User: The target is a universal stress protein from Pseudomonadota: MLILLVAVDGSAYSDRALGYAMARVANSREAVELRLLNVQLPLGGVNVKLFISAESQQEYSREQGLEVLAASRERLAQAGIACQHHIGVGDPGQVIADYARSTGCAEVIMGTQGRGALAGAVMGSVAQKVVNLSPVPVVLVK
The starting nanobody, numbered sequentially, is: QVQLVESGGGLVQAEGSLRLSCLVSGDVFILLLMGWYRQAPGKQREFVARISLFGRTKYADSVRGRFTISKDNSKKTLYLQMGSLQPEDTAVYYCRLIGSRIYWGQGTQVTVSS

The predicted pose of the binder on its target:
């Protein structure tokens, strides 16, 4: 069983990254499992944590992350491709690397940029951080 | 203490309309997300619609195009405008607020006759 981690943030970049992963599943001789990861930023700073229960923060982040993953999960379902998903909270680069480590995935697949892409930029800050931190190969998709 | 009170339910014929209201009483200093859920007899509670702090809305596929969620911050009220109602929309409708804690209302019955 080969596990491929796909980081999804709802951008066109992550959509193309998912397309690449789907092609890998279609062309693979061995069984491949896709795992979708969306990373939500934590709510506010330290003062916000004093006024918002852990349950509220978790449920809010879960619902926001599921909204971001909805189109990707539907696209995989329509293609007959099984997947698992996870919604992490924290710094995106760190969370992606940590999840790759904990799941034992073979590689991380993600866009070169994300939702905040700047015109003319070569590679986004999240992608740079994942390349630096990842314990496994990283596939950056344009 | 924050309380949510739903109103506006009732009996309506198919293709009819209703507007549900959810009054938020108490001091709400933090509001992240508000929404509507429903539960038909013998079924699990299911998502209907939600609205974020910044007004972004999301709807269940079964109600998209027929229902509209909105809020009026000055009146501390969440609304659900339900149009083109069908018998399968029959359920108890619950208001939910995610803020400092998660709050639920007690529900309002909507019954759609054929």
């Amino acid at each position: 069983m080969l596990i491929l981690l796909v980081a999804v943030d709802g951008s066109a970049y992550s959509d193309r990254a998912l397309g690449y992963a789907m092609a890998r599943v279609a062309n693979s001789r061995e069984a491949v499992e896709l795992r979708l990861l969306n990373v939500q930023l934590p709510l506010g700073g330290v003062n916000v944590k004093l006024f918002i229960s852990a349950e509220s923060q978790q449920e809010y982040s879960r619902e926001q992350g599921l909204e971001v993953l909805a189109a990707s999960r539907e696209r995989l379902a329509q293609a007959g491709i099984a997947c698992q998903h996870h919604i992490g909270v924290g710094d995106p680069g760190q969370v992606i690397a940590d999840y790759a480590r904990s799941t034992g995935c073979a590689e991380v697949i993600m866009g070169t940029q994300g939702r905040g892409a700047l015109a003319g930029a070569v590679m986004g800050s999240v992608a740079q951080k994942v390349v630096n931190l990842s314990p496994v190969p990283v596939v950056l998709v344009k | 203490q924050v309380q949510l009170v739903e109103s506006g339910g009732g009996l309506v014929q198919a293709e009819g309309s209703l507007r549900l209201s959810c009054l938020v009483s108490g001091d709400v200093f933090i509001l992240l997300l508000m929404g509507w859920y429903r539960q038909a007899p013998g079924k699990q509670r299911e998502f209907v619609a939600r609205i974020s702090l910044f007004g972004r809305t999301k709807y269940a596929d079964s109600v998209r195009g027929r229902f509209t969620i909105s809020k009026d911050n000055s009146k501390k009220t969440l609304y659900l405008q339900m149009g083109s109602l069908q018998p399968e929309d029959t359920a108890v409708y619950y208001c939910r607020l995610i803020g400092s804690r998660i709050y639920w209302g007690q529900g309002t019955q909507v019954t759609v006759s054929s």

Model: All structures and binding effects here are computed estimates that only experiments could confirm.

User: Should the nanobody substitutions isoleucine 30 to phenylalanine, lysine 58 to histidine and serine 100 to leucine go into affinity maturation?

Model: No; predicted binding weakens. In the parent sequence, Ile30 rests against target Phe51 and Ile52, Lys58 grazes Glu67, and Ser100 hydrogen-bonds through backbone to Ser53. The variant cannot be placed reliably, so its contacts are unknown.

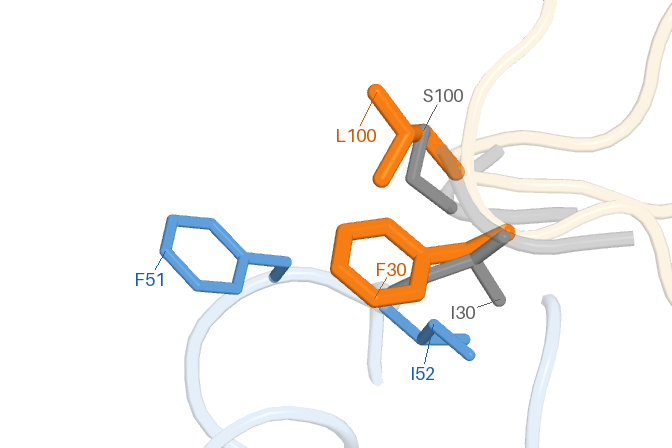
Serine 100 to leucine and isoleucine 30 to phenylalanine, old side chains gray and new orange, with target Phe51 and Ile52 in blue. Here and below, any dashes link polar atoms that lie close in one sampled model; a bond that most other predictions lack is treated as absent in the text.

User: How's binding affected by arginine 50 to glycine, serine 100 to tyrosine and arginine 101 to lysine?

Model: Negatively, in the prediction. Glycine cannot replace Arg50's salt bridges to target Glu63 and Glu67, a plausible cost. Without a dependable pose, the backbone bonds from positions 100 and 101 to target Ser53 and Ser56 cannot be checked.

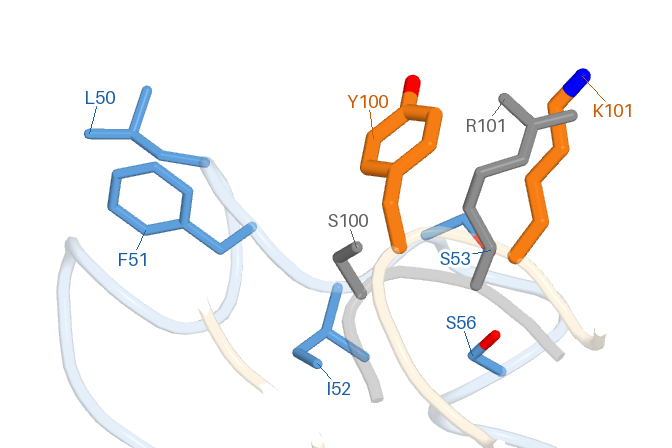
Serine 100 to tyrosine and arginine 101 to lysine, near target Ser53 and Ser56.

User: Imagine only arginine 56 to serine and isoleucine 102 to alanine. How does affinity compare?

Model: Predicted affinity is much lower. Arg56 in CDR2 hydrogen-bonds to target Gln64, while Ile102 in CDR3 covers Glu55, Ser56 and Glu59. The shorter replacements may not reach, though no convincing pose emerges.

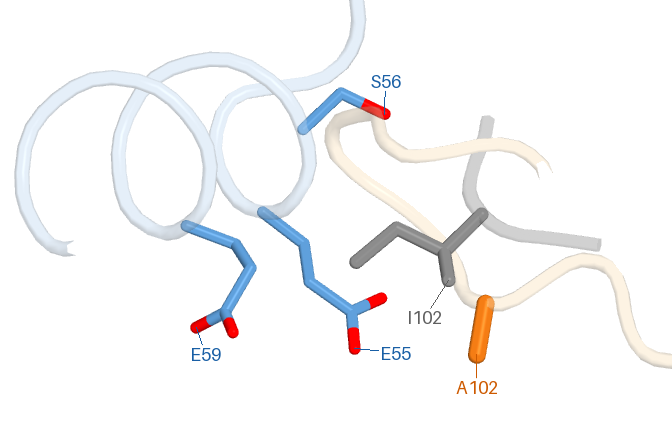
Isoleucine 102 to alanine, overlaid on the parent pose by target Glu55, Ser56 and Glu59.

User: Does binding survive glycine 99 to methionine and arginine 101 to isoleucine intact?

Model: No, modelled binding falls sharply. Both original residues form backbone hydrogen bonds with target Ser56. The variant's placement is uncertain, but a side chain at 99 might crowd this close approach.

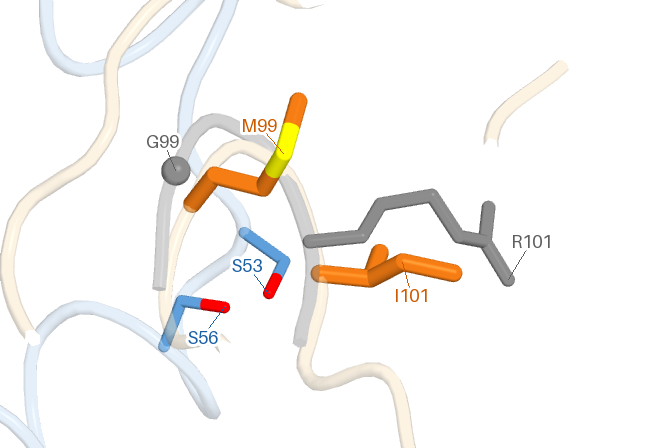
Glycine 99 to methionine and arginine 101 to isoleucine, near target Ser53 and Ser56.

User: What's the effect of leucine 32 to phenylalanine and isoleucine 98 to threonine?

Model: Negative, and strongly so in the prediction. Leu32 and Ile98 both lean on target Tyr60, with Ile98 also touching Ser56 and Glu59. Added bulk and polarity may spoil that hydrophobic fit, but no reliable pose shows how.

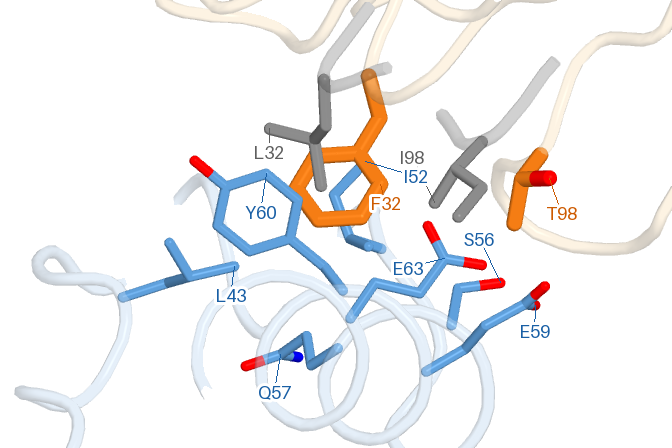
Leucine 32 to phenylalanine and isoleucine 98 to threonine, around target Tyr60.

User: Should we adopt isoleucine 30 to leucine, leucine 32 to glutamine, arginine 56 to tyrosine and lysine 58 to arginine?

Model: No; they are predicted to undermine binding badly. Polar glutamine may suit target Tyr60 less than leucine does. With no credible pose, the parent's contacts with target Phe51, Ile52, Gln64 and Glu67 are also in question.

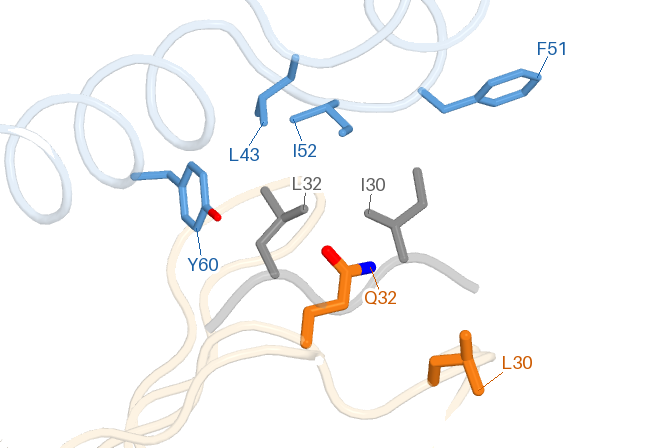
Isoleucine 30 to leucine and leucine 32 to glutamine, overlaid on the parent pose by target Phe51, Ile52 and Tyr60.

User: How's binding affected by arginine 56 to valine, arginine 96 to tyrosine and glycine 99 to valine?

Model: Very negatively, as modelled, with no settled pose. Tyrosine lacks the charge that pairs Arg96 with target Glu59 and Glu63. The valines could also disturb hydrogen bonds to target Gln64 and Ser56.

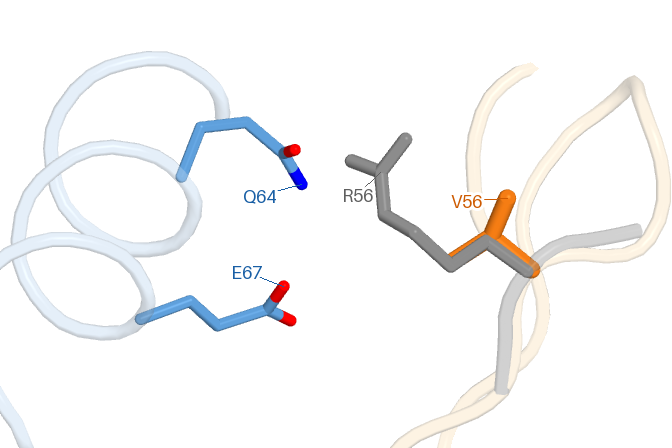
Arginine 56 to valine, overlaid on the parent pose by target Gln64 and Glu67.

User: Imagine arginine 56 to glutamine, arginine 96 to lysine, isoleucine 98 to arginine and arginine 101 to tyrosine. How does affinity compare?

Model: Expected affinity is far lower, and the new contacts are unknown. Lysine keeps the charge at 96 but may bridge target Glu59 and Glu63 less well, while Arg98 puts charge where isoleucine meets target Tyr60.

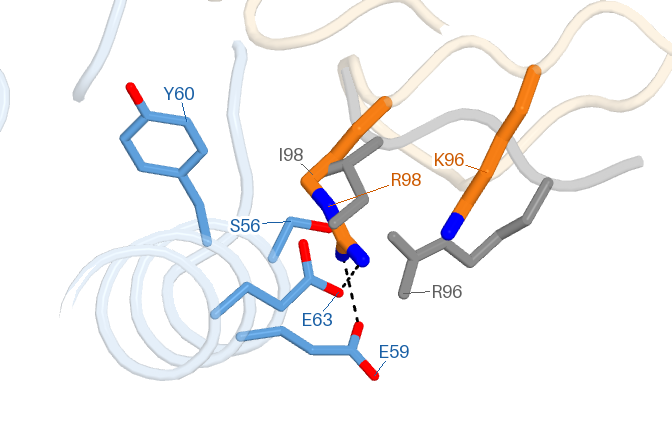
Isoleucine 98 to arginine and arginine 96 to lysine, near target Glu59, Tyr60 and Glu63.

User: Does binding survive leucine 33 to tryptophan and isoleucine 98 to leucine?

Model: Yes, and it is predicted to improve, so both join the parent sequence. Trp33 in CDR1 keeps leucine's contact with target Tyr60 but loses Glu63, and Leu98 retains Ser56, Glu59 and Tyr60. Snugger packing on Tyr60 is possible, though the contacts alone don't explain the gain.

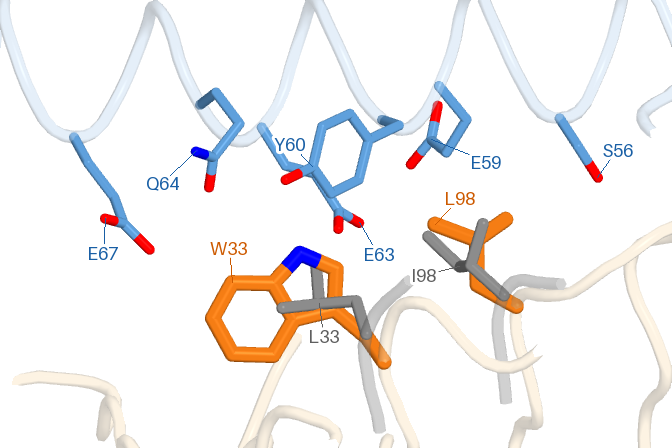
Isoleucine 98 to leucine and leucine 33 to tryptophan, around target Tyr60 and Glu63.

User: What's the effect of leucine 98 to proline and serine 100 to histidine?

Model: Strongly negative, by prediction, with no trustworthy pose. Proline restricts the backbone, so it could distort the CDR3 stretch that packs against target Tyr60 and hydrogen-bonds to Ser53.

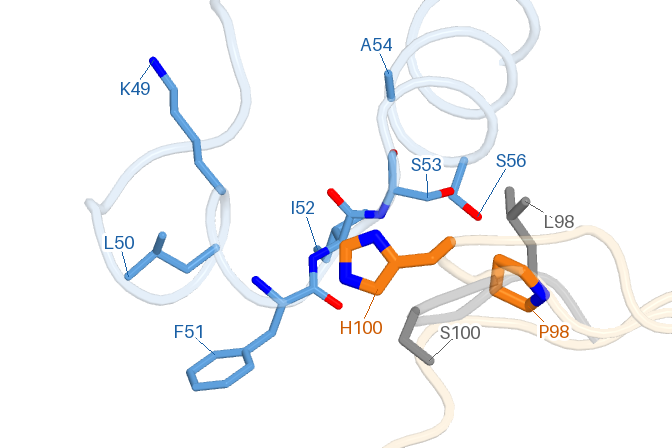
Serine 100 to histidine and leucine 98 to proline, overlaid on the parent pose by target Ser53 and Ser56.

User: Should we take phenylalanine 29 to proline, tryptophan 33 to arginine, leucine 98 to phenylalanine and isoleucine 102 to alanine?

Model: No; computed binding drops steeply, leaving the pose unresolved. Phe29 has no stable contact to lose, but Trp33 and Leu98 meet target Tyr60, and Ile102 meets Glu55 and Glu59. Disrupted packing is a reasonable guess.

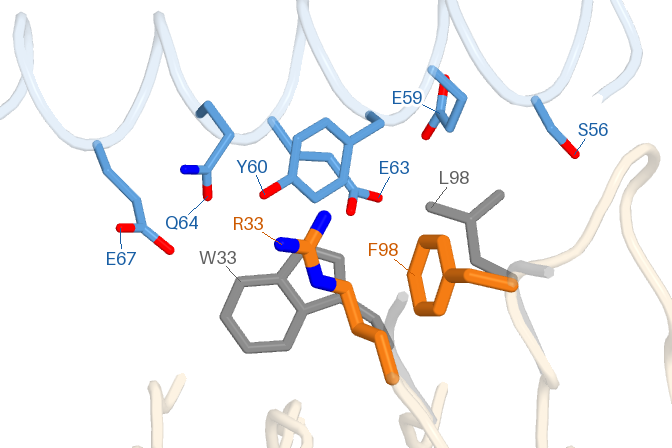
Leucine 98 to phenylalanine and tryptophan 33 to arginine, around target Tyr60.

User: How's binding affected by phenylalanine 29 to proline, leucine 31 to phenylalanine and serine 100 to asparagine?

Model: Positively, in the model, and all three carry forward. From previously unengaged positions, Pro29 meets target Phe51 and Phe31 brushes Ile52. Asn100 bonds backbone to backbone with target Phe51, while Gly99 takes over Ser53. Ile30 gains target Asn47 and Leu32 gains Leu43, though Leu98 loses Ser56. This broader grip may explain the improvement.

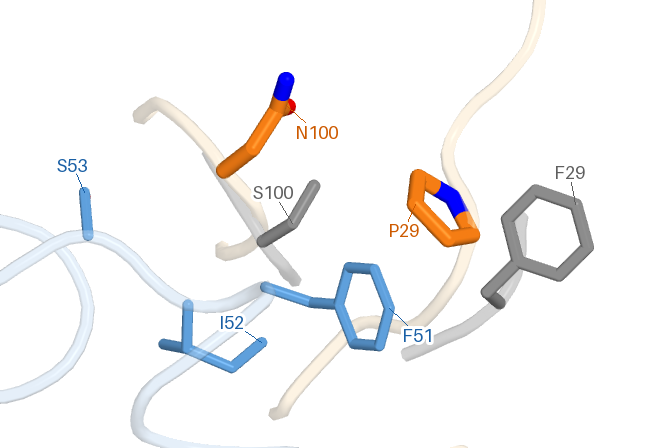
Serine 100 to asparagine and phenylalanine 29 to proline, near target Phe51, Ile52 and Ser53.

User: Imagine just leucine 98 to asparagine and isoleucine 102 to asparagine. How does affinity compare?

Model: It is predicted to be far lower, without a clear pose. Leu98 and Ile102 lie along the target helix from Glu55 to Tyr60, and polar amides probably replace their hydrophobic packing poorly.

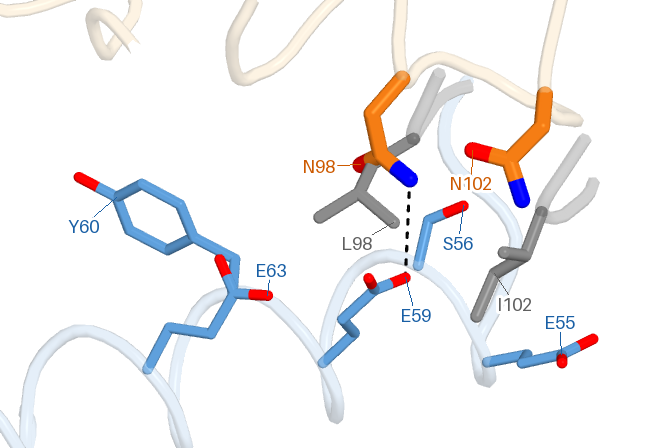
Leucine 98 and isoleucine 102 to asparagine, near target Glu55, Glu59 and Tyr60.

User: Does binding survive isoleucine 30 to valine, leucine 32 to valine, arginine 50 to tyrosine and leucine 98 to methionine?

Model: No, predicted binding weakens greatly. The valines, perhaps too short, lose steady contact with target Leu43, Asn47, Phe51, Ile52 and Tyr60. Tyr50 trades a salt bridge with target Glu63 for packing on Tyr60. Met98 swaps target Glu59 for Ser56, and Arg101 loses its bond to that serine.

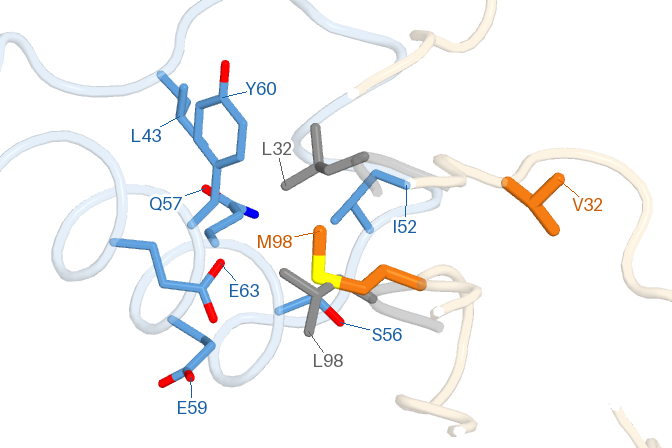
Leucine 98 to methionine and leucine 32 to valine, near target Leu43, Ile52 and Tyr60.

User: What's the effect of isoleucine 30 to leucine, phenylalanine 54 to aspartate, arginine 56 to serine and arginine 101 to lysine?

Model: Positive, as predicted, so all four stay. Leu30 retains target Asn47, Phe51 and Ile52, and Lys101 keeps the backbone bond to Ser56. Positions 54 and 56 make no lasting contact before or after. Trp33 gains target Glu63 and Gln64, while salt bridges from Arg50 to Glu63 and Lys58 to Glu67 disappear, so the cause is unclear. Three of these substitutions also appear in losing rounds, a warning against judging one by its group.

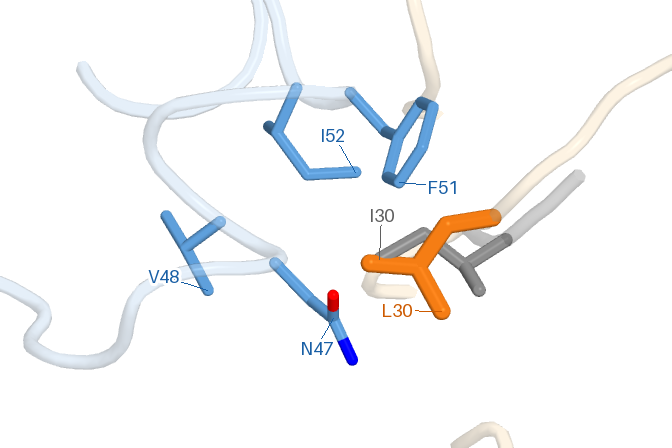
Isoleucine 30 to leucine, near target Asn47, Phe51 and Ile52.

User: Which design is best overall, and what does this target want?

Model: That round's design, predicted to bind far better than the start, with a moderately confident interface: QVQLVESGGGLVQAEGSLRLSCLVSGDVPLFLWMGWYRQAPGKQREFVARISLDGSTKYADSVRGRFTISKDNSKKTLYLQMGSLQPEDTAVYYCRLLGNKIYWGQGTQVTVSS

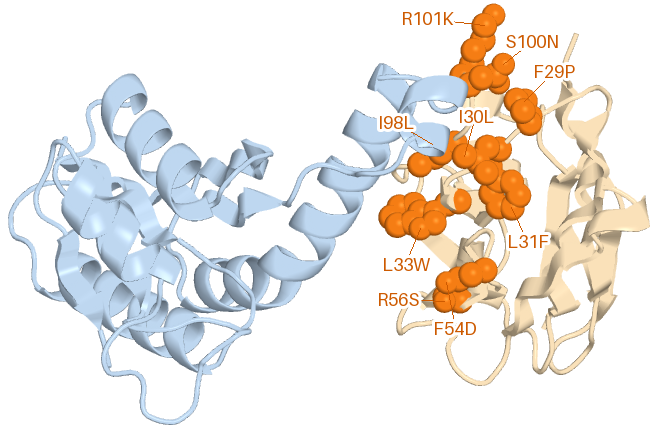
The final complex, target pale blue and nanobody pale orange, with changed side chains as orange spheres.

No substitution is tested alone, so these preferences are inferences. The predictions favor hydrophobic CDR1 residues: Pro29 and Leu30 on target Phe51, and Leu32 and Trp33 on target Tyr60. Leu98 and Ile102 supply aliphatic packing along the same helix.

They also favor Arg96 against target Glu59 and Glu63, Arg50 against Glu67, and framework Tyr37 hydrogen-bonding to Glu63. Gly99, Asn100 and Lys101 hold target Phe51, Ser53 and Ser56 through backbone bonds.

They suggest avoiding smaller or polar residues at nanobody positions 32, 98 and 102, a side chain at 99, and loss of the arginines at 50 and 96.